The target is a bacterial cysteine dioxygenase.

Target sequence: MATDRKANLDKFIAALDKAVDIEPCDARCDMIKRILEQAFTHKLEILDDEHMRPADGTYARHLVHKDPAGRYSVVAMVWDVGQGTALHDHAGEWCVECVYRGLIRVTSFDLVGSPEDEIVQFKAEDSVLAGVAEAGALIPPFEYHVLENAVKDGPSVTVHVYGHELTQCHIFVPVDGGYKRETRELGYTA

Starting minibinder sequence: RRRFRRWFRDSEQYDNYEYVEMIFLRFIEDLDLSEEEIDELKREVRGARSAREILRMIDRRIRELL

Modelled complex:
């Protein structure tokens, strides 16, 4: 069993490098999804303690890898007790997410009409619980969701692969009659 | 069997033989394999009896990379 997290991360990145140029986009994302599923089903440890450090007030975002050619980035997110997201998109980029540790409640939302409307409409789907090695792909126009830590007494950790580097997104804040779209800057936790 | 897939209603994609065949064939072209090894994998995929059999081939190949 490999116990060197750096060597494991190198293998993981090398596998992603063989998938990120696949066309079309949904074929690419399906292959990346299966790479994440297989890695974490077999307990491949790719994250250091720093990548798994929670933040106060909001979930943590830690940059794990930025592709030198700019094709994708890998981000670890840490969800302490009670932490979650607003309803959000991924700025038009494809995204593949997988649970590395713990349990995440995922709620998908179907856009009704245009995201450019002054008051945006969504239809929520029933939530699902995602455990270790369970993954999802979020490809426009089906990219809207909420993630919440479902572990009551500890953090959860997820690994996200984005097209390019995601430095902003939109969130959708509940208002009377629907949702208001707002731009959110995405930084990495210090 | 619960899956983390909430876009395109895509559970049917994994039952689509031609789709799953396409993603595997595109994946193996970039692997560091000889032309003979790639041809053997292509023949194996063409002989698969179901989309699920091809998915298992994909997953095994990924495990070998990791």
């Amino acid at each position: 069993m490999a116990t060197d997290r750096k060597a494991n991360l190198d293998k993981f990145i090398a596998a992603l490098d063989k998938a990120v140029d696949i066309e079309p986009c949904d074929a690419r994302c399906d292959m990346i999804k299966r790479i994440l599923e297989q890695a974490f089903t077999h307990k491949l440890e790719i994250l250091d303690d720093e990548h798994m450090r929670p933040a106060d007030g909001t979930y943590a975002r830690h940059l794990v890898h930025k592709d030198p050619a700019g094709r994708y980035s890998v981000v670890a997110m840490v969800w302490d007790v009670g932490q979650g997201t607003a309803l959000h998109d991924h700025a038009g980029e494809w995204c593949v997410e997988c649970v590395y540790r713990g349990l995440i409640r995922v709620t998908s939302f179907d856009l009704v009409g245009s995201p450019e409307d002054e008051i945006v409409q969504f239809k929520a789907e029933d939530s699902v619980l995602a455990g270790v090695a369970e993954a999802g792909a979020l490809i426009p126009p089906f990219e809207y969701h909420v993630l919440e830590n479902a572990v009551k007494d500890g953090p959860s950790v997820t690994v996200h692969v984005y097209g390019h580097e995601l430095t902003q997104c939109h969130i959708f804040v509940p208002v009377d009659g629907g949702y208001k779209r707002e731009t959110r800057e995405l930084g990495y936790t210090a | 069997r619960r899956r983390f897939r909430r876009w395109f209603r895509d559970s049917e994609q994994y039952d689509n033989y031609e789709y799953v065949e396409m993603i595997f064939l595109r994946f193996i072209e970039d692997l560091d394999l000889s032309e003979e090894e790639i041809d053997e994998l292509k023949r194996e995929v063409r002989g698969a009896r179901s989309a699920r059999e091809i998915l298992r081939m994909i997953d095994r190949r990924i495990r070998e990379l990791l």

All structures here, and all verdicts on whether a swap helps, hurts or preserves binding, come from computation rather than measurement.

The first trial makes the swap D59Y in helix 3 of the starting binder, our initial template. D59 forms a salt bridge with target R34 and rests against target Q38. Computed binding drops sharply. The tyrosine still touches both residues and hydrogen-bonds to R34, but the charge pairing is gone, and binder L55 loses its contact with that arginine. A bulky neutral ring is probably a poor substitute for a compact acid here.

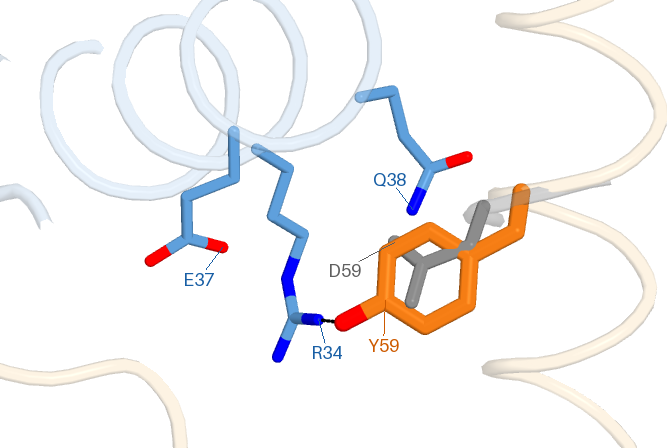
D59Y beside target R34, E37 and Q38, with the old side chain gray, the new one orange and target residues blue. Dashes in these pictures mark polar contacts in a single prediction; the text counts only contacts that most of the models share.

Next comes S11D, at a binder loop position with no lasting hold on the target. Predicted binding is essentially unchanged, so the template keeps its serine. The aspartate finds no steady partner either, and a new contact between binder F4 and target D26 brings no evident benefit.

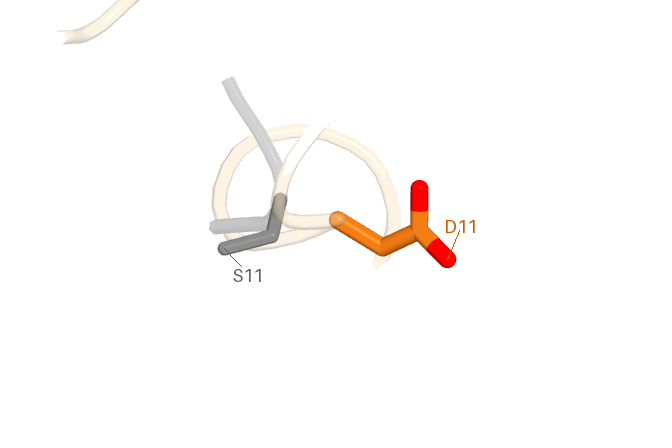
S11D, with no target residue near enough to draw.

The third trial combines F8S, R26K and V45A. Neither F8, in the same loop, nor V45, in helix 2, steadily touches the target. R26, in helix 1, lies against target I22 and E23 and hydrogen-bonds to the E23 backbone. Together the swaps are predicted to stabilize the complex, and all three enter the template. K26 preserves the arginine's contacts, while the backbone of S8 hydrogen-bonds to target K33 and to the backbone of target A135. Binder I23 also picks up target M31. Shedding the phenyl ring may let the loop settle closer, though no swap can be credited alone.

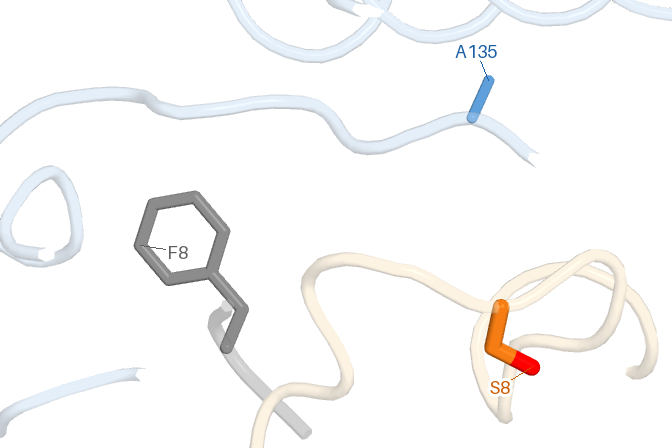
F8S near target A135, with the old binder laid onto the new pose.

L55F replaces a helix 3 leucine that leans on target R34. This is predicted to destabilize the complex severely. The phenylalanine still meets R34, so the contacts don't explain the loss; perhaps a rigid ring fits the space less well than a branched aliphatic chain.

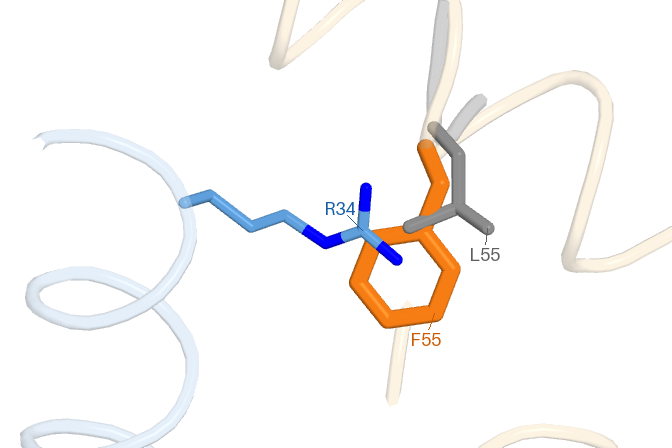
L55F next to target R34.

K26R restores the original residue where the template's lysine engages target I22 and E23. Computed binding holds level, and lysine stays. Arginine keeps the I22 contact and the hydrogen bond to the E23 backbone, though it no longer packs against E23. Either long, basic side chain seems to serve, which suggests that the earlier gain came from F8S, V45A or both.

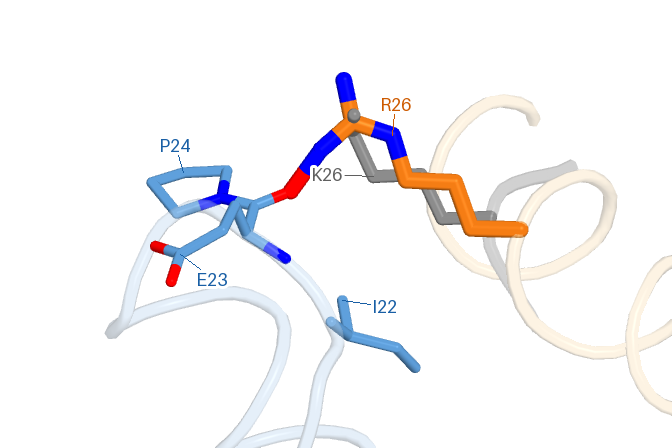
K26R alongside target I22, E23 and P24.

The sixth trial brings together R6I, K26H and L66D. In the template, loop residue R6 hydrogen-bonds to target S108 and pairs with target D110, K26 holds target I22 and E23, and the terminal L66 nestles against target Q38, A39 and L44. Predicted binding falls steeply, and the binder can no longer be placed reliably. Losing a salt bridge, shortening residue 26 and putting a charge beside nonpolar side chains are all plausible causes, but they cannot be separated.

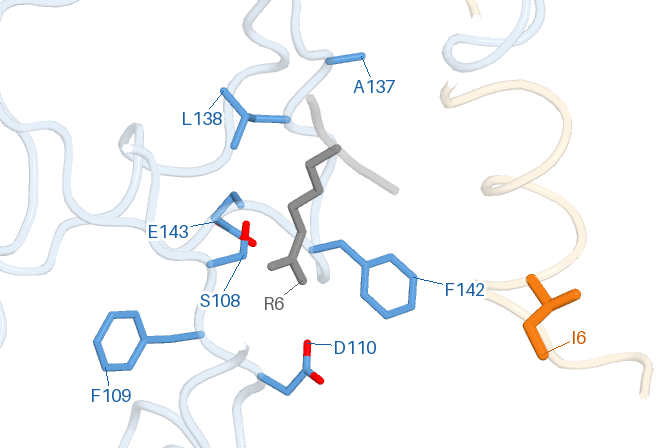
R6I laid onto the earlier design's pose, near target residues including S108, D110 and F142.

K26W, R63N and L66T revisit two of those sites, the lysine at target I22 and E23 and the leucine at target Q38, A39 and L44. They also replace R63 in helix 3, which hydrogen-bonds to target Q38 and touches target H42. The modelled complex is strongly destabilized. With no trustworthy pose, there are no new contacts to read. Tryptophan may be too bulky for its site, or the shorter polar residues may fail to reach their partners.

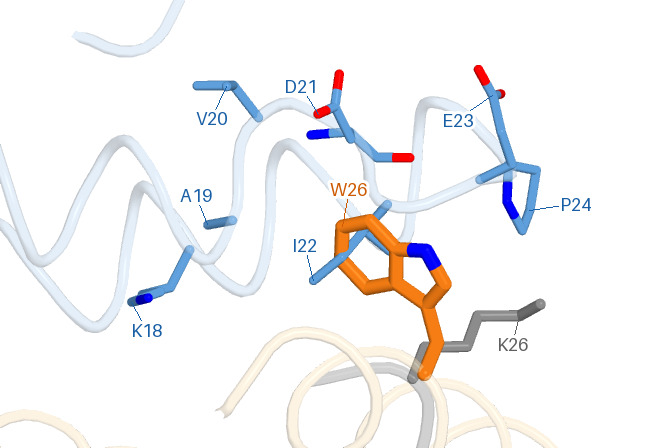
K26W laid onto the earlier design's pose, beside the target stretch from K18 to P24.

Trial eight pairs W7F and R9N with a repeat of L55F. Loop residue W7 spreads across a largely nonpolar patch on the target's strands, made of E97, C98, V99, V106, A130, E134, A135, G136 and L147. R9 only grazes target K33, R34, E37 and E134, and L55 sits on R34. Computed binding goes far down. F7 covers less of the patch, giving up E97, C98, V99 and L147, while N9 has no steady partner and F55 stays on R34. Binder M22 also lets go of target A27, and binder K26 of target E23. Since L55F was very costly alone, we cannot tell how much the loop swaps add.

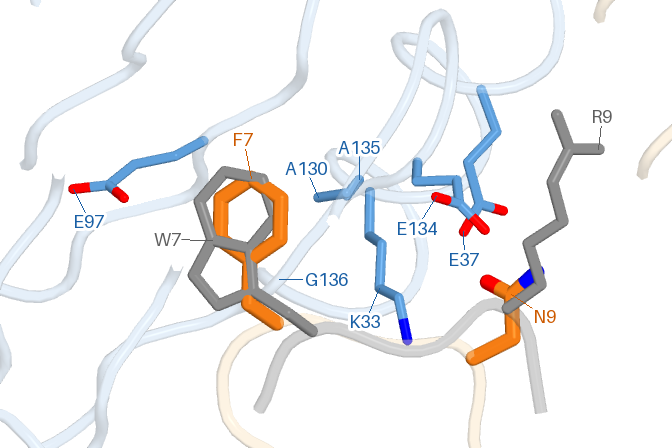
W7F and R9N among target residues including K33, E97, A130 and E134.

Another trial makes R6V, I62D and L65N. R6 reaches target S108 and D110. In helix 3, I62 sits among target M31, R34, I35 and Q38, and L65 touches target A15. The result is a large predicted destabilization, with no well-defined binding geometry. Burying an aspartate against methionine and isoleucine should be expensive, making I62D a natural suspect, although the other swaps may contribute.

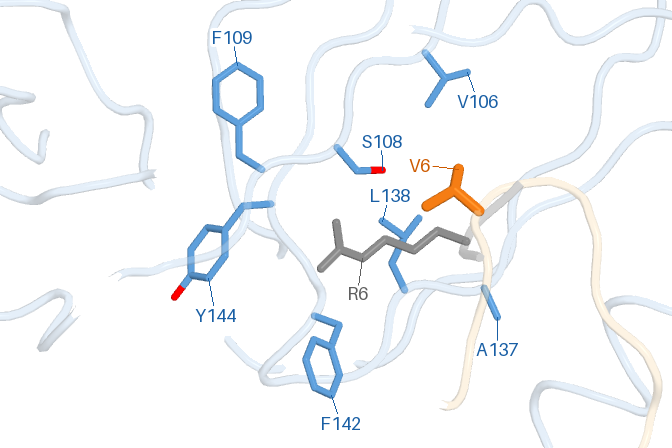
R6V with nearby target residues including V106, S108, L138 and F142.

D59E adds one methylene to the acid that pairs with target R34 and touches target Q38. Computed binding goes down by a wide margin. Glutamate retains both interactions; elsewhere, binder Y14 gains target R34 and binder M22 loses target A27. These changes hardly account for so large an effect. Read alongside D59Y, the result suggests that aspartate's short reach matters, and that charge alone is not enough.

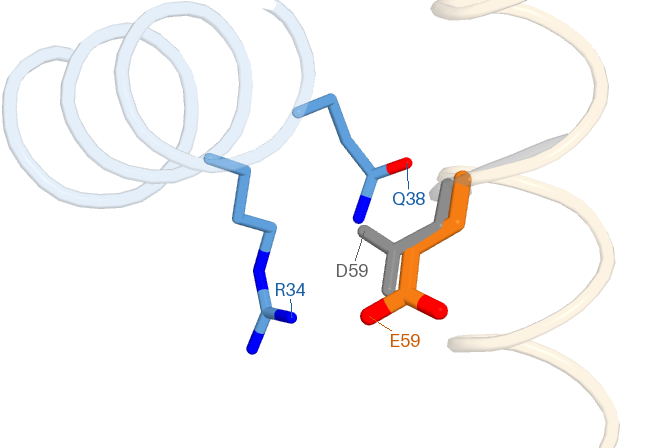
D59E facing target R34 and Q38.

I23M alters a helix 1 residue that lies on target A27 and M31. Computed binding goes up, and the swap joins the template. Methionine keeps both contacts and extends to target D30. Its longer, unbranched chain probably follows the surface of the target helix more closely while remaining nonpolar.

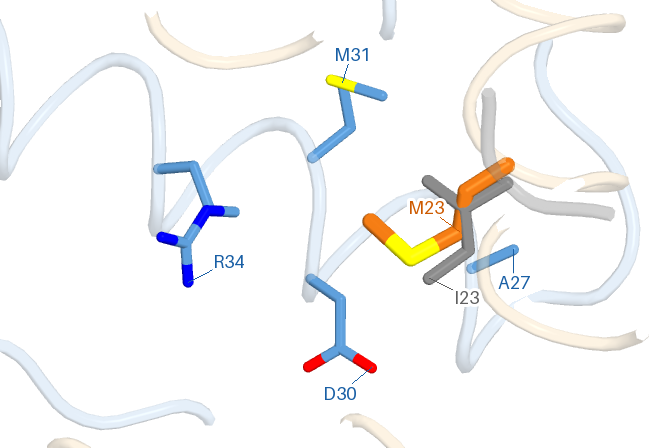
I23M against target A27, D30, M31 and R34.

The twelfth trial introduces W7H, S8Y and L66F. W7 covers the target's strand patch, the S8 backbone hydrogen-bonds to target K33, and L66 now touches target Q38 and A39. Predicted stability stays about where it was, so the template is retained. The pose shifts, however. H7 merely brushes target G136 and A137, while Y8 takes over much of the tryptophan's site and hydrogen-bonds to target E97. F66 keeps the leucine's partners and adds target K11 and L44, with a backbone hydrogen bond to K11. Binder R63 gains packing against target Q38, and binder L55 leaves target R34. An aromatic ring from the neighboring position may thus be compensating for the missing tryptophan.

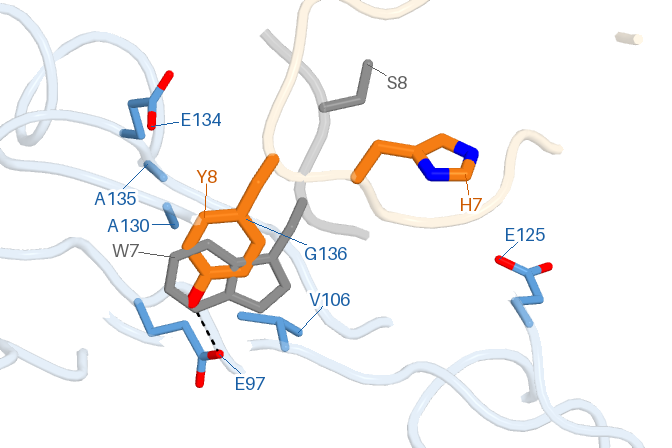
W7H and S8Y with target residues including E97, V106, A130 and E134.

I62R replaces the helix 3 isoleucine tucked against target R34, I35 and Q38. The swap is predicted to destabilize the complex greatly, and no dependable pose emerges. A long, positive side chain beside R34 probably brings both crowding and repulsion. The variant containing I62D fared similarly, consistent with a site that tolerates neither charge.

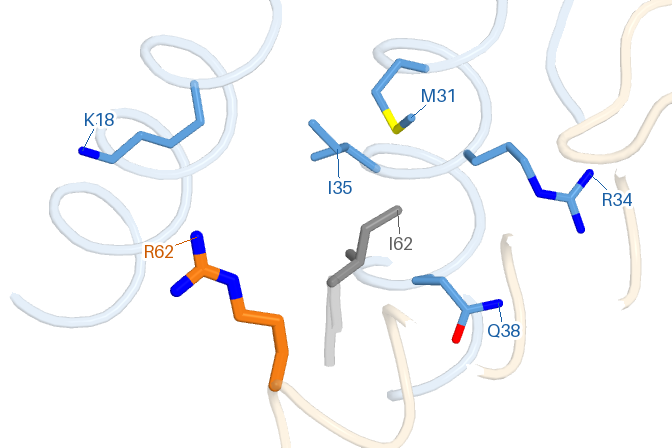
I62R laid onto the earlier design's pose, amid target K18, M31, R34, I35 and Q38.

E64A trims a helix 3 glutamate that makes no persistent contact with the target. There is no real change in computed binding, and the swap is not carried forward. Alanine stays clear of the target too, and although binder W7 loses target L147, position 64 appears to matter little to the interface.

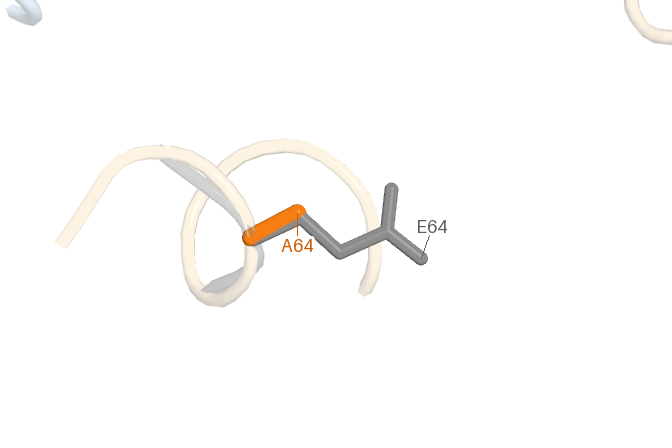
E64A, with no target residue within drawing distance.

W7M, M22Q and D32T are tried together. W7 occupies the strand patch, M22 in helix 1 rests on target P24 and A27, and loop residue D32 has no regular partner. Computed binding goes down. M7 retains only target E97, V106, A130 and A135, Q22 loses steady contact, and T32 just skims target K18. Reduced nonpolar packing at positions 7 and 22 is the likely cause, though their shares are unknown.

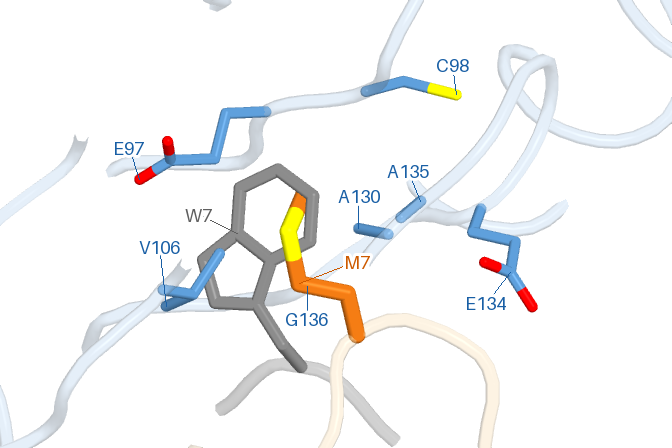
W7M among target residues including E97, V106, A130 and A135.

The best design overall is the template from trial eleven, carrying F8S, I23M, R26K and V45A.

Its sequence is: RRRFRRWSRDSEQYDNYEYVEMMFLKFIEDLDLSEEEIDELKREARGARSAREILRMIDRRIRELL

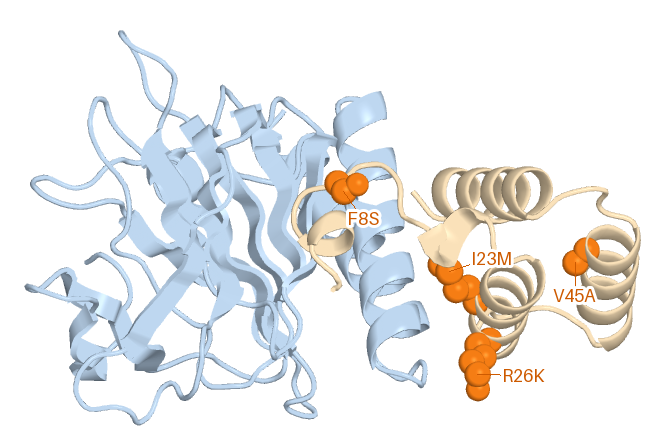
The whole final complex, with the target pale blue, the binder pale orange and side chains that differ from the start as orange spheres.

For this target, the predictions favor nonpolar side chains fitted along the helix bearing target A27, M31 and I35. Binder M22, M23, F27, I58 and I62 supply them, with methionine preferred over isoleucine at 23. Around target R34, the predictions favor leucine at binder position 55 and a short acid, aspartate, at 59. Polar contacts border this core: binder Y19 hydrogen-bonds to target D30, binder R63 to target Q38, and either lysine or arginine at 26 to the backbone of target E23.

In the binder's N-terminal loop, the favored models place a large aromatic on the target's strand patch, either W7 beside a small S8 or possibly a tyrosine at 8, though this evidence comes from combined swaps. The swaps tried at binder positions 11 and 64 make little predicted difference. The predictions argue against charge at 62, a phenyl ring at 55 and a larger residue at 59, even one that keeps the salt bridge.